Student: The target is the chaperone NapD, with this sequence: MNICGCLAHVAPDHTSAAARVMKGTPGVEIHAETEDGRFVVVVEDTPTRLASETIMDLHQIPGVISLTLTYHHFEDLADAHPQPDAPSPTTSRRPTQ

The starting design is an 84-residue minibinder: SLFELANKAAAGNPEAAKEFFEEVEKEAKSPDMKEFAKTAKEFVEGKTSLEEARELAEKVAKNDPENIKLVTVIITIATLMLSS

In silico complex, binder last:
Amino acid sequence: MNICGCLAHVAPDHTSAAARVMKGTPGVEIHAETEDGRFVVVVEDTPTRLASETIMDLHQIPGVISLTLTYHHFEDLADAHPQPDAPSPTTSRRPTQ
Amino acid sequence: SLFELANKAAAGNPEAAKEFFEEVEKEAKSPDMKEFAKTAKEFVEGKTSLEEARELAEKVAKNDPENIKLVTVIITIATLMLSS
């Protein structure tokens, strides 16, 4: 599981809107904000999206001037093994017309 | 909470950051976390490098993973101070 620290800098006229987008983004936590539009952000993997993919999404938020990766740690979890066995087509969701 | 102190530290003066890191050092339950927080404070004082703090951050992440978010926040605040 990946945990990333990011320093985001947002244009002054976009700070409120960008903060709302980041707070609503799964895997993203804002831990501090400066008056000049910089944010201390932590980004983690989610069940459906890697932290790296989420960071790419944050770059696209209107008003983001820069997003700097400040720290990265990969937490070695048991599911890191290359054996994703999920052959369970448990239900055929075939709607009968 | 420590994260409320983080917001005060991010307001951008070295004294607020030192107070935050001192409180983290004081409240830390593990030796690795105490050493990390002390080193972050020494970085603010100009006594050591951010690279030194990053090395200790990895030690905490390996040995005391429950503190990894706090370590991440502290490194990010320290980086913020360089870019002020």

How does it sit on NapD?

Tutor: Every structure and binding outcome here comes from computation rather than experiment. The binder lays helices 1, 4 and 5 against NapD's strands. Its Ala57, Glu58, Ile68, Val71, Thr72 and Ile75 surround the target's Tyr71. Its Lys69 forms salt bridges with NapD's Glu29 and Glu44, while its Thr76 hydrogen-bonds to NapD's Thr70. Helix 1 meets the target from His31 to Glu33. Each trial modifies the best design so far, called the reference.

Student: Is K38R, in helix 3, likely to be harmful to binding?

Tutor: No, it is predicted to be neutral. Neither lysine nor arginine keeps in contact with NapD, and the positive charge is conserved. The starting design remains the reference.

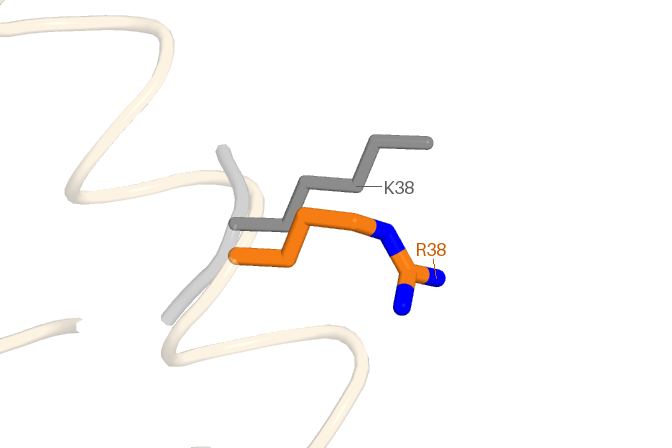
K38R is shown with the old side chain gray and the new one orange; target residues, otherwise blue, are too distant to appear. The close-ups each come from a single predicted structure, whose polar contacts are dashed; the description keeps to bonds found in a majority of the models.

Student: Should V73L, in helix 5, be considered a gain-of-binding variant?

Tutor: No, predicted binding is about the same. Leucine rests against the target's His31 as valine does, so the extra carbon seems to fit without adding much. Valine stays.

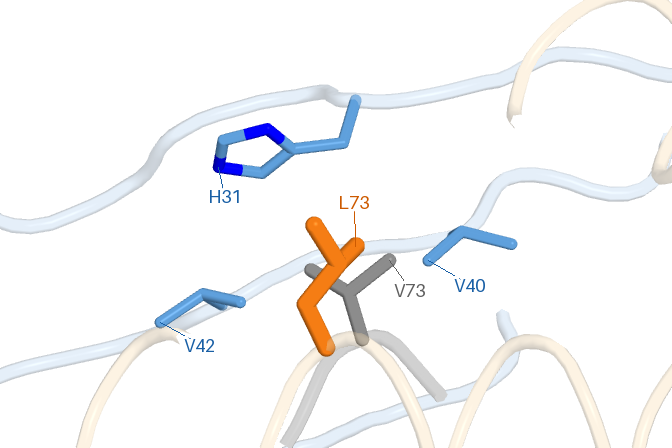
V73L is shown with the target's His31, Val40 and Val42.

Student: Is the combination of A10R, P65E, K69I and T76A an upgrade over the reference?

Tutor: No, it's a large predicted downgrade, and the variant cannot be placed reliably on NapD. Isoleucine cannot make the salt bridges of the binder's Lys69, and alanine lacks the hydroxyl of its Thr76. Those are plausible causes, since the binder's Ala10 and Pro65 only graze the target, but no mutation is isolated. All are dropped.

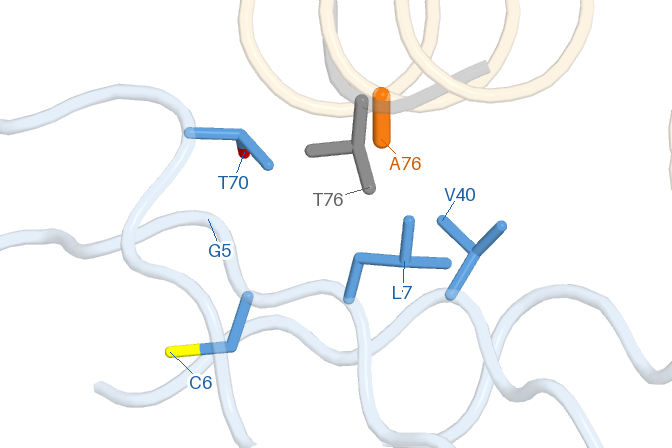
T76A is shown with the variant laid onto the reference's pose, near the target's Leu7, Val40 and Thr70.

Student: Is A61L, in helix 4, tolerated without loss of affinity?

Tutor: No, predicted affinity falls. Alanine touches the target's His73. Leucine also reaches NapD's Tyr71, but the binder's Glu58 stops lying against that ring. The larger side chain may crowd this corner, and it is not kept.

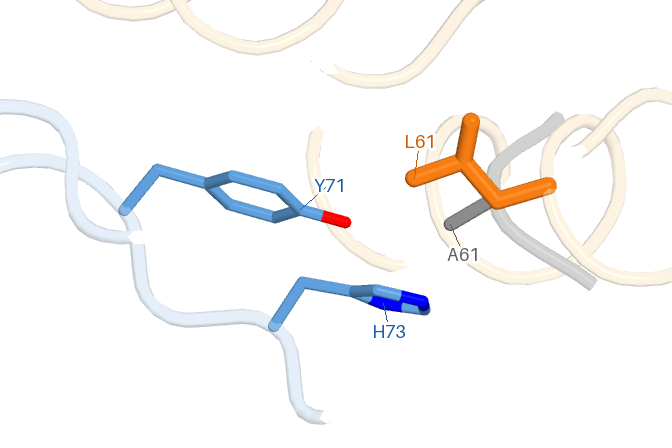
A61L is shown beside the target's Tyr71 and His73.

Student: Is I75G, in helix 5, likely to be harmful?

Tutor: Yes, it is expected to harm binding. Isoleucine presses against the target's Tyr71, which glycine hardly reaches, and the binder loses hydrogen bonds to that tyrosine and to NapD's Thr70 backbone. Glycine removes nonpolar surface and may also loosen the helix. The reference stands.

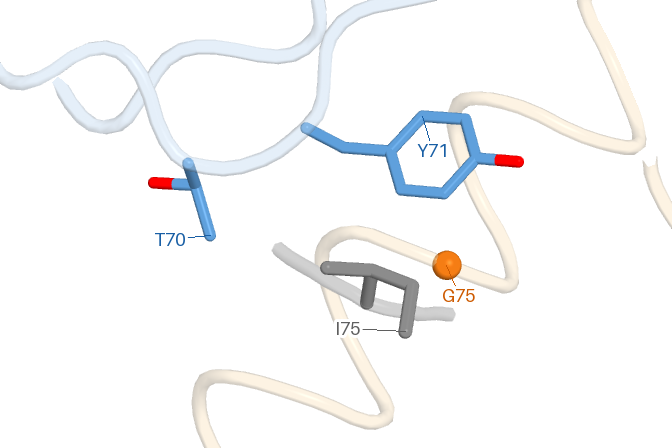
I75G is shown with the target's Thr70 and Tyr71.

Student: Should L80F, in helix 5, count as a gain of binding?

Tutor: No, the modelled effect is neutral. Phenylalanine meets the target's Leu7 and Arg38 just as leucine does, while helix 1 trades some contacts for others. Leucine is retained.

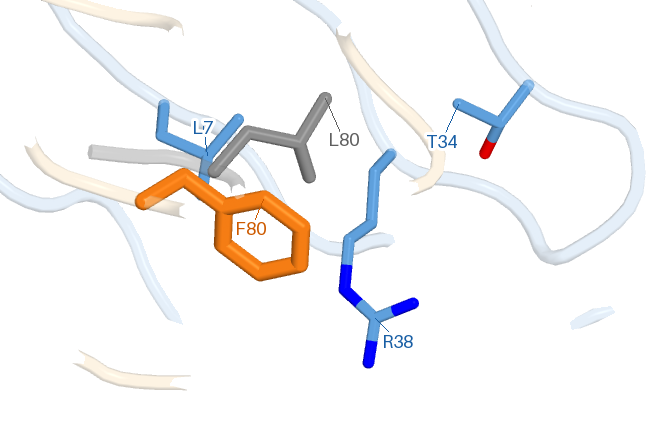
L80F is shown with the target's Leu7, Thr34 and Arg38.

Student: Is V71F, in helix 5, an upgrade for binding?

Tutor: No, it's a steep predicted downgrade. The binder's Val71 sits against the target's Tyr71, whereas phenylalanine finds no lasting contact. Hydrogen bonds from the binder's Arg54 to NapD's Thr70, and from its Glu58 to that tyrosine, also vanish. The ring is probably too bulky here, and valine stays.

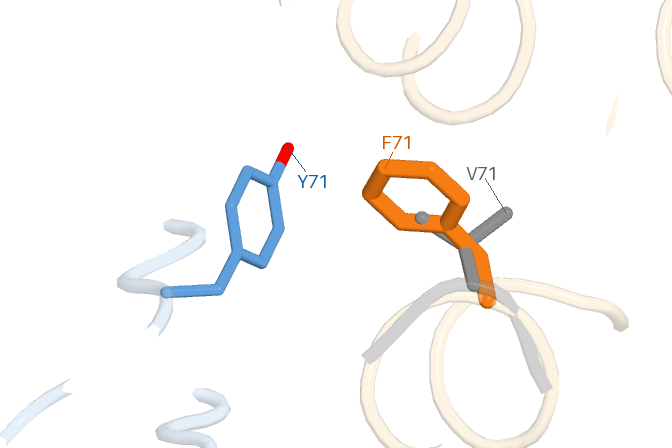
V71F is shown next to the target's Tyr71.

Student: Is V73T tolerated without loss of affinity?

Tutor: Yes, with computed affinity essentially unchanged. Threonine resembles valine in shape, keeps the contact with the target's His31 and adds a hydrogen bond to it. That bond may only repay the cost of taking a hydroxyl out of water. The reference is unchanged.

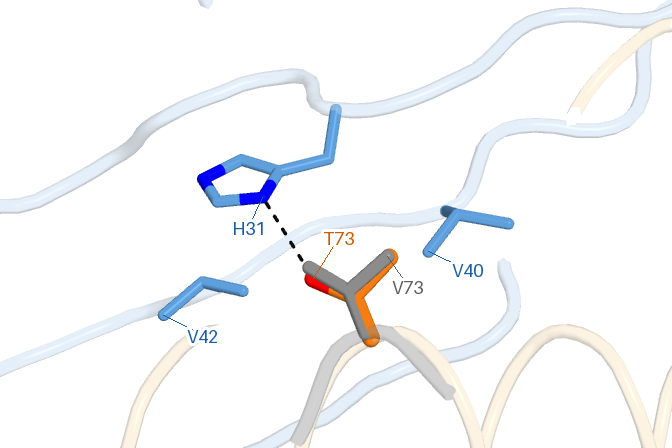
V73T is shown with the target's His31, Val40 and Val42.

Student: Is A61I likely to be harmful to binding?

Tutor: Yes, it is predicted to be harmful. Like leucine, isoleucine touches NapD's Tyr71 as well as His73, and the binder's Glu58 again loses its packing against the tyrosine. Both trials suggest limited room, and alanine stays.

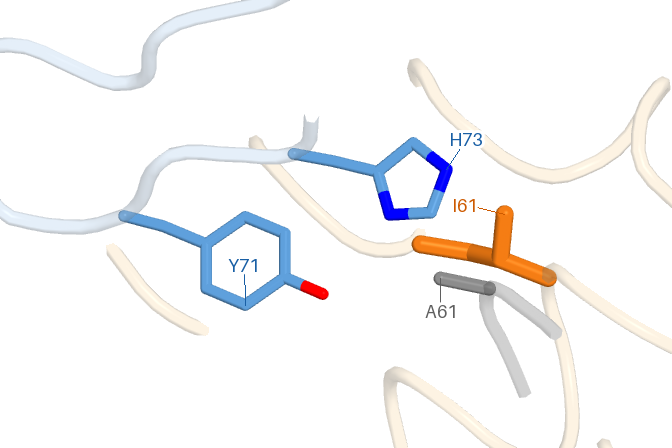
A61I is shown beside the target's Tyr71 and His73.

Student: Should I75M be considered a gain-of-binding variant?

Tutor: Yes, it gains predicted binding. Methionine keeps isoleucine's contact with the target's Tyr71, and its flexible, unbranched chain may fit the ring better. Elsewhere, the binder's Ala11 now touches NapD's Thr34 and hydrogen-bonds through its backbone to NapD's Arg38, although the binder's Asn7 and Leu80 lose contact with the target's Ala32 and Arg38, respectively. I75M enters the reference.

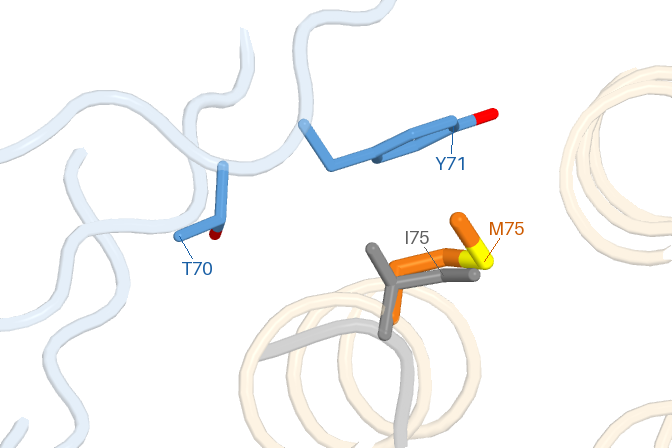
I75M is shown with the target's Thr70 and Tyr71.

Student: Is N63K, in helix 4, an upgrade over that reference?

Tutor: No, it's a predicted downgrade. Neither asparagine nor lysine engages NapD consistently, and the contacts don't explain the loss. The variant is set aside.

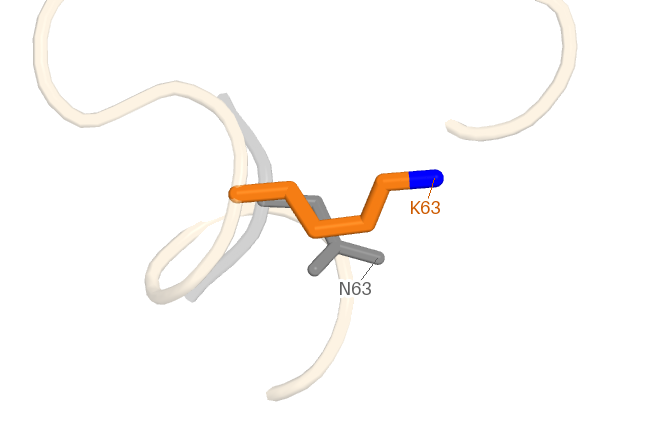
N63K is shown with no target residue near enough to draw.

Student: Is A11P, in helix 1, tolerated without loss of affinity?

Tutor: No, modelled affinity drops sharply. Proline still touches the target's Thr34, but alanine's backbone hydrogen bond to NapD's Arg38 is gone. Proline restricts the backbone and lacks an amide hydrogen, so it probably distorts this part of the helix. Alanine stays.

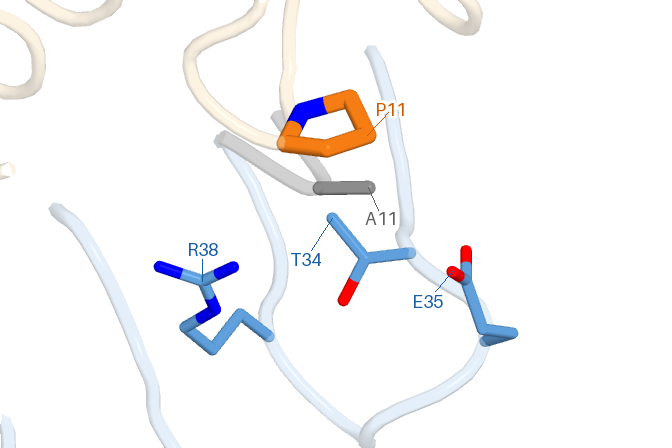
A11P is shown with the target's Thr34, Glu35 and Arg38.

Student: Is I77W, in helix 5, likely to be harmful?

Tutor: Yes, the predicted harm is large. Both side chains only brush the target's Val40. Other helix 5 residues gain contacts, but the binder's Ala11 loses its hold on NapD's Thr34 and Arg38. The bulky tryptophan may push helix 1 out of position, and it is not kept.

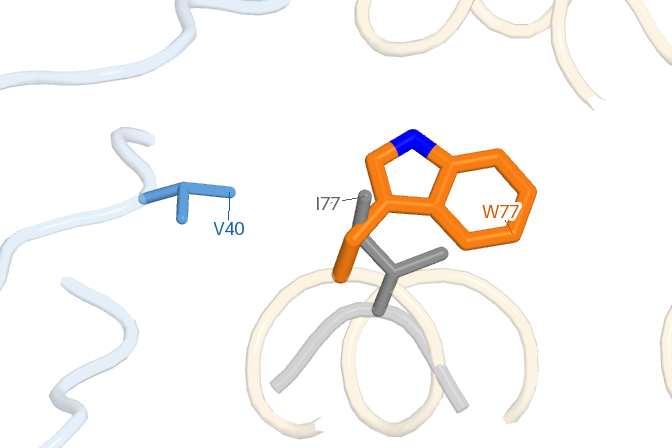
I77W is shown near the target's Val40.

Student: Should L80F count as a gain of binding now that I75M is present?

Tutor: No, it loses predicted binding. Here leucine contacts only the target's Leu7, while phenylalanine also reaches its Arg38. That arginine now bonds to the binder's Ala11, so the ring might disturb it, but the bond survives and the cause is unclear. Leucine stays, and the earlier neutral result shows that background matters.

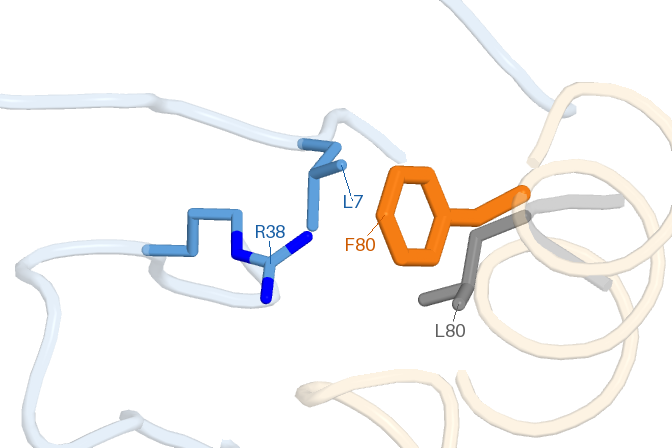
L80F is shown with the old binder laid onto the new pose, beside the target's Leu7 and Arg38.

Student: Is T72R, in helix 5, an upgrade over the reference?

Tutor: No, it's a downgrade in computed binding. Threonine fits against the target's Val42 and Tyr71. Arginine gives up that valine, reaches NapD's Ile3 and Cys4, and hydrogen-bonds to the isoleucine's backbone. Meanwhile, the binder's Glu58, Ala61 and Ile68 all lose contacts with NapD's His73, which probably outweighs the gains. Threonine stays.

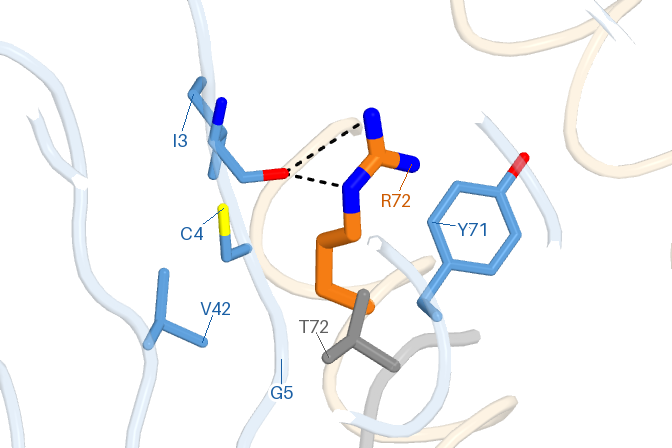
T72R is shown with the target's Ile3, Cys4, Val42 and Tyr71.

Student: Is N7T, in helix 1, tolerated without loss of affinity?

Tutor: Yes, and predicted affinity even improves. Threonine preserves asparagine's hydrogen bond to the target's Glu33 backbone and also nestles against NapD's Glu33 and Thr34. The binder's Phe3 gains contact with the target's Ile30 and Ala32, though the binder's Ala11 leaves NapD's Thr34. A shorter polar side chain may let helix 1 settle closer. N7T is carried forward.

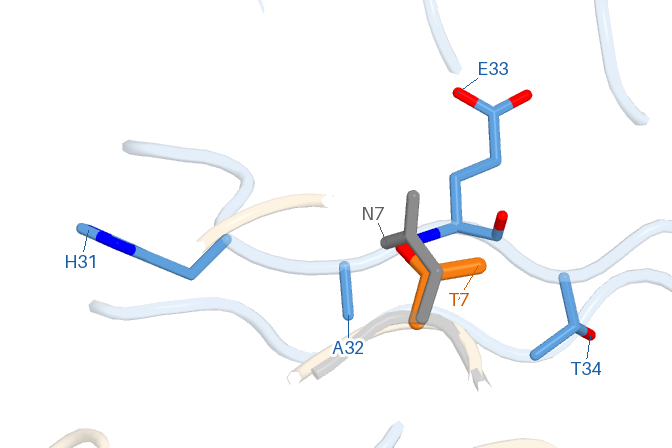
N7T is shown with the target's His31, Ala32, Glu33 and Thr34.

Student: Is the combination of K62R, N63K, L70M and L80I likely to be harmful?

Tutor: No, it is predicted to be beneficial. In the binder's helix 4, Arg62 skims NapD's His73, where lysine has no stable contact. In its helix 5, Ile80 meets the target's Leu7 as leucine does. Binder positions 63 and 70 have no persistent target contact before or after. The contacts don't explain the gain, and no single mutation earns the credit. All are kept, including N63K, which is unfavorable alone in an earlier reference.

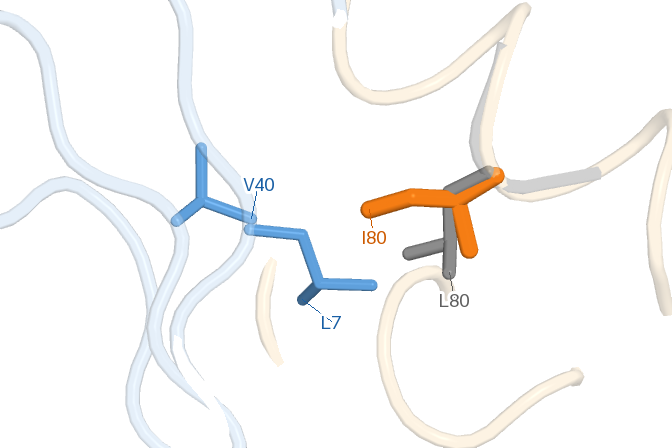
L80I is shown with the target's Leu7 and Val40.

Student: Which design is best overall?

Tutor: The one carrying N7T, K62R, N63K, L70M, I75M and L80I. It is predicted to bind far better than the start, with a confidently modelled interface. Its sequence is: SLFELATKAAAGNPEAAKEFFEEVEKEAKSPDMKEFAKTAKEFVEGKTSLEEARELAEKVARKDPENIKMVTVIMTIATIMLSS

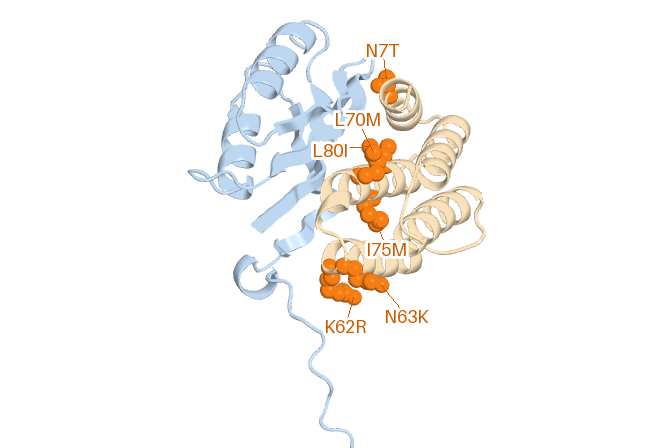
The final complex is shown with the target pale blue, the binder pale orange and side chains that differ from the start as orange spheres.

Student: What does NapD want from a binder?

Tutor: The predictions favor a close fit around NapD's Tyr71 and His73. On the binder, that means small Ala61, compact Val71 and Thr72, flexible nonpolar Met75, and Glu58 for hydrogen bonds. Along the target's Ile30 to Thr34, they favor a helix bearing aromatic Phe3 and short, polar Thr7, with a backbone able to bond to NapD's Arg38, through the binder's Ala10 in the final design.

The binder also retains Lys69 against NapD's Glu29 and Glu44, and Thr76 against NapD's Thr70, though neither is tested alone. An aliphatic residue at binder position 80 suits the target's Leu7, and binder position 73 accepts valine, leucine or threonine. The predictions argue against extra bulk at binder positions 61, 71, 72 and 77, glycine at 75 and proline at 11, even when such mutations bring new contacts.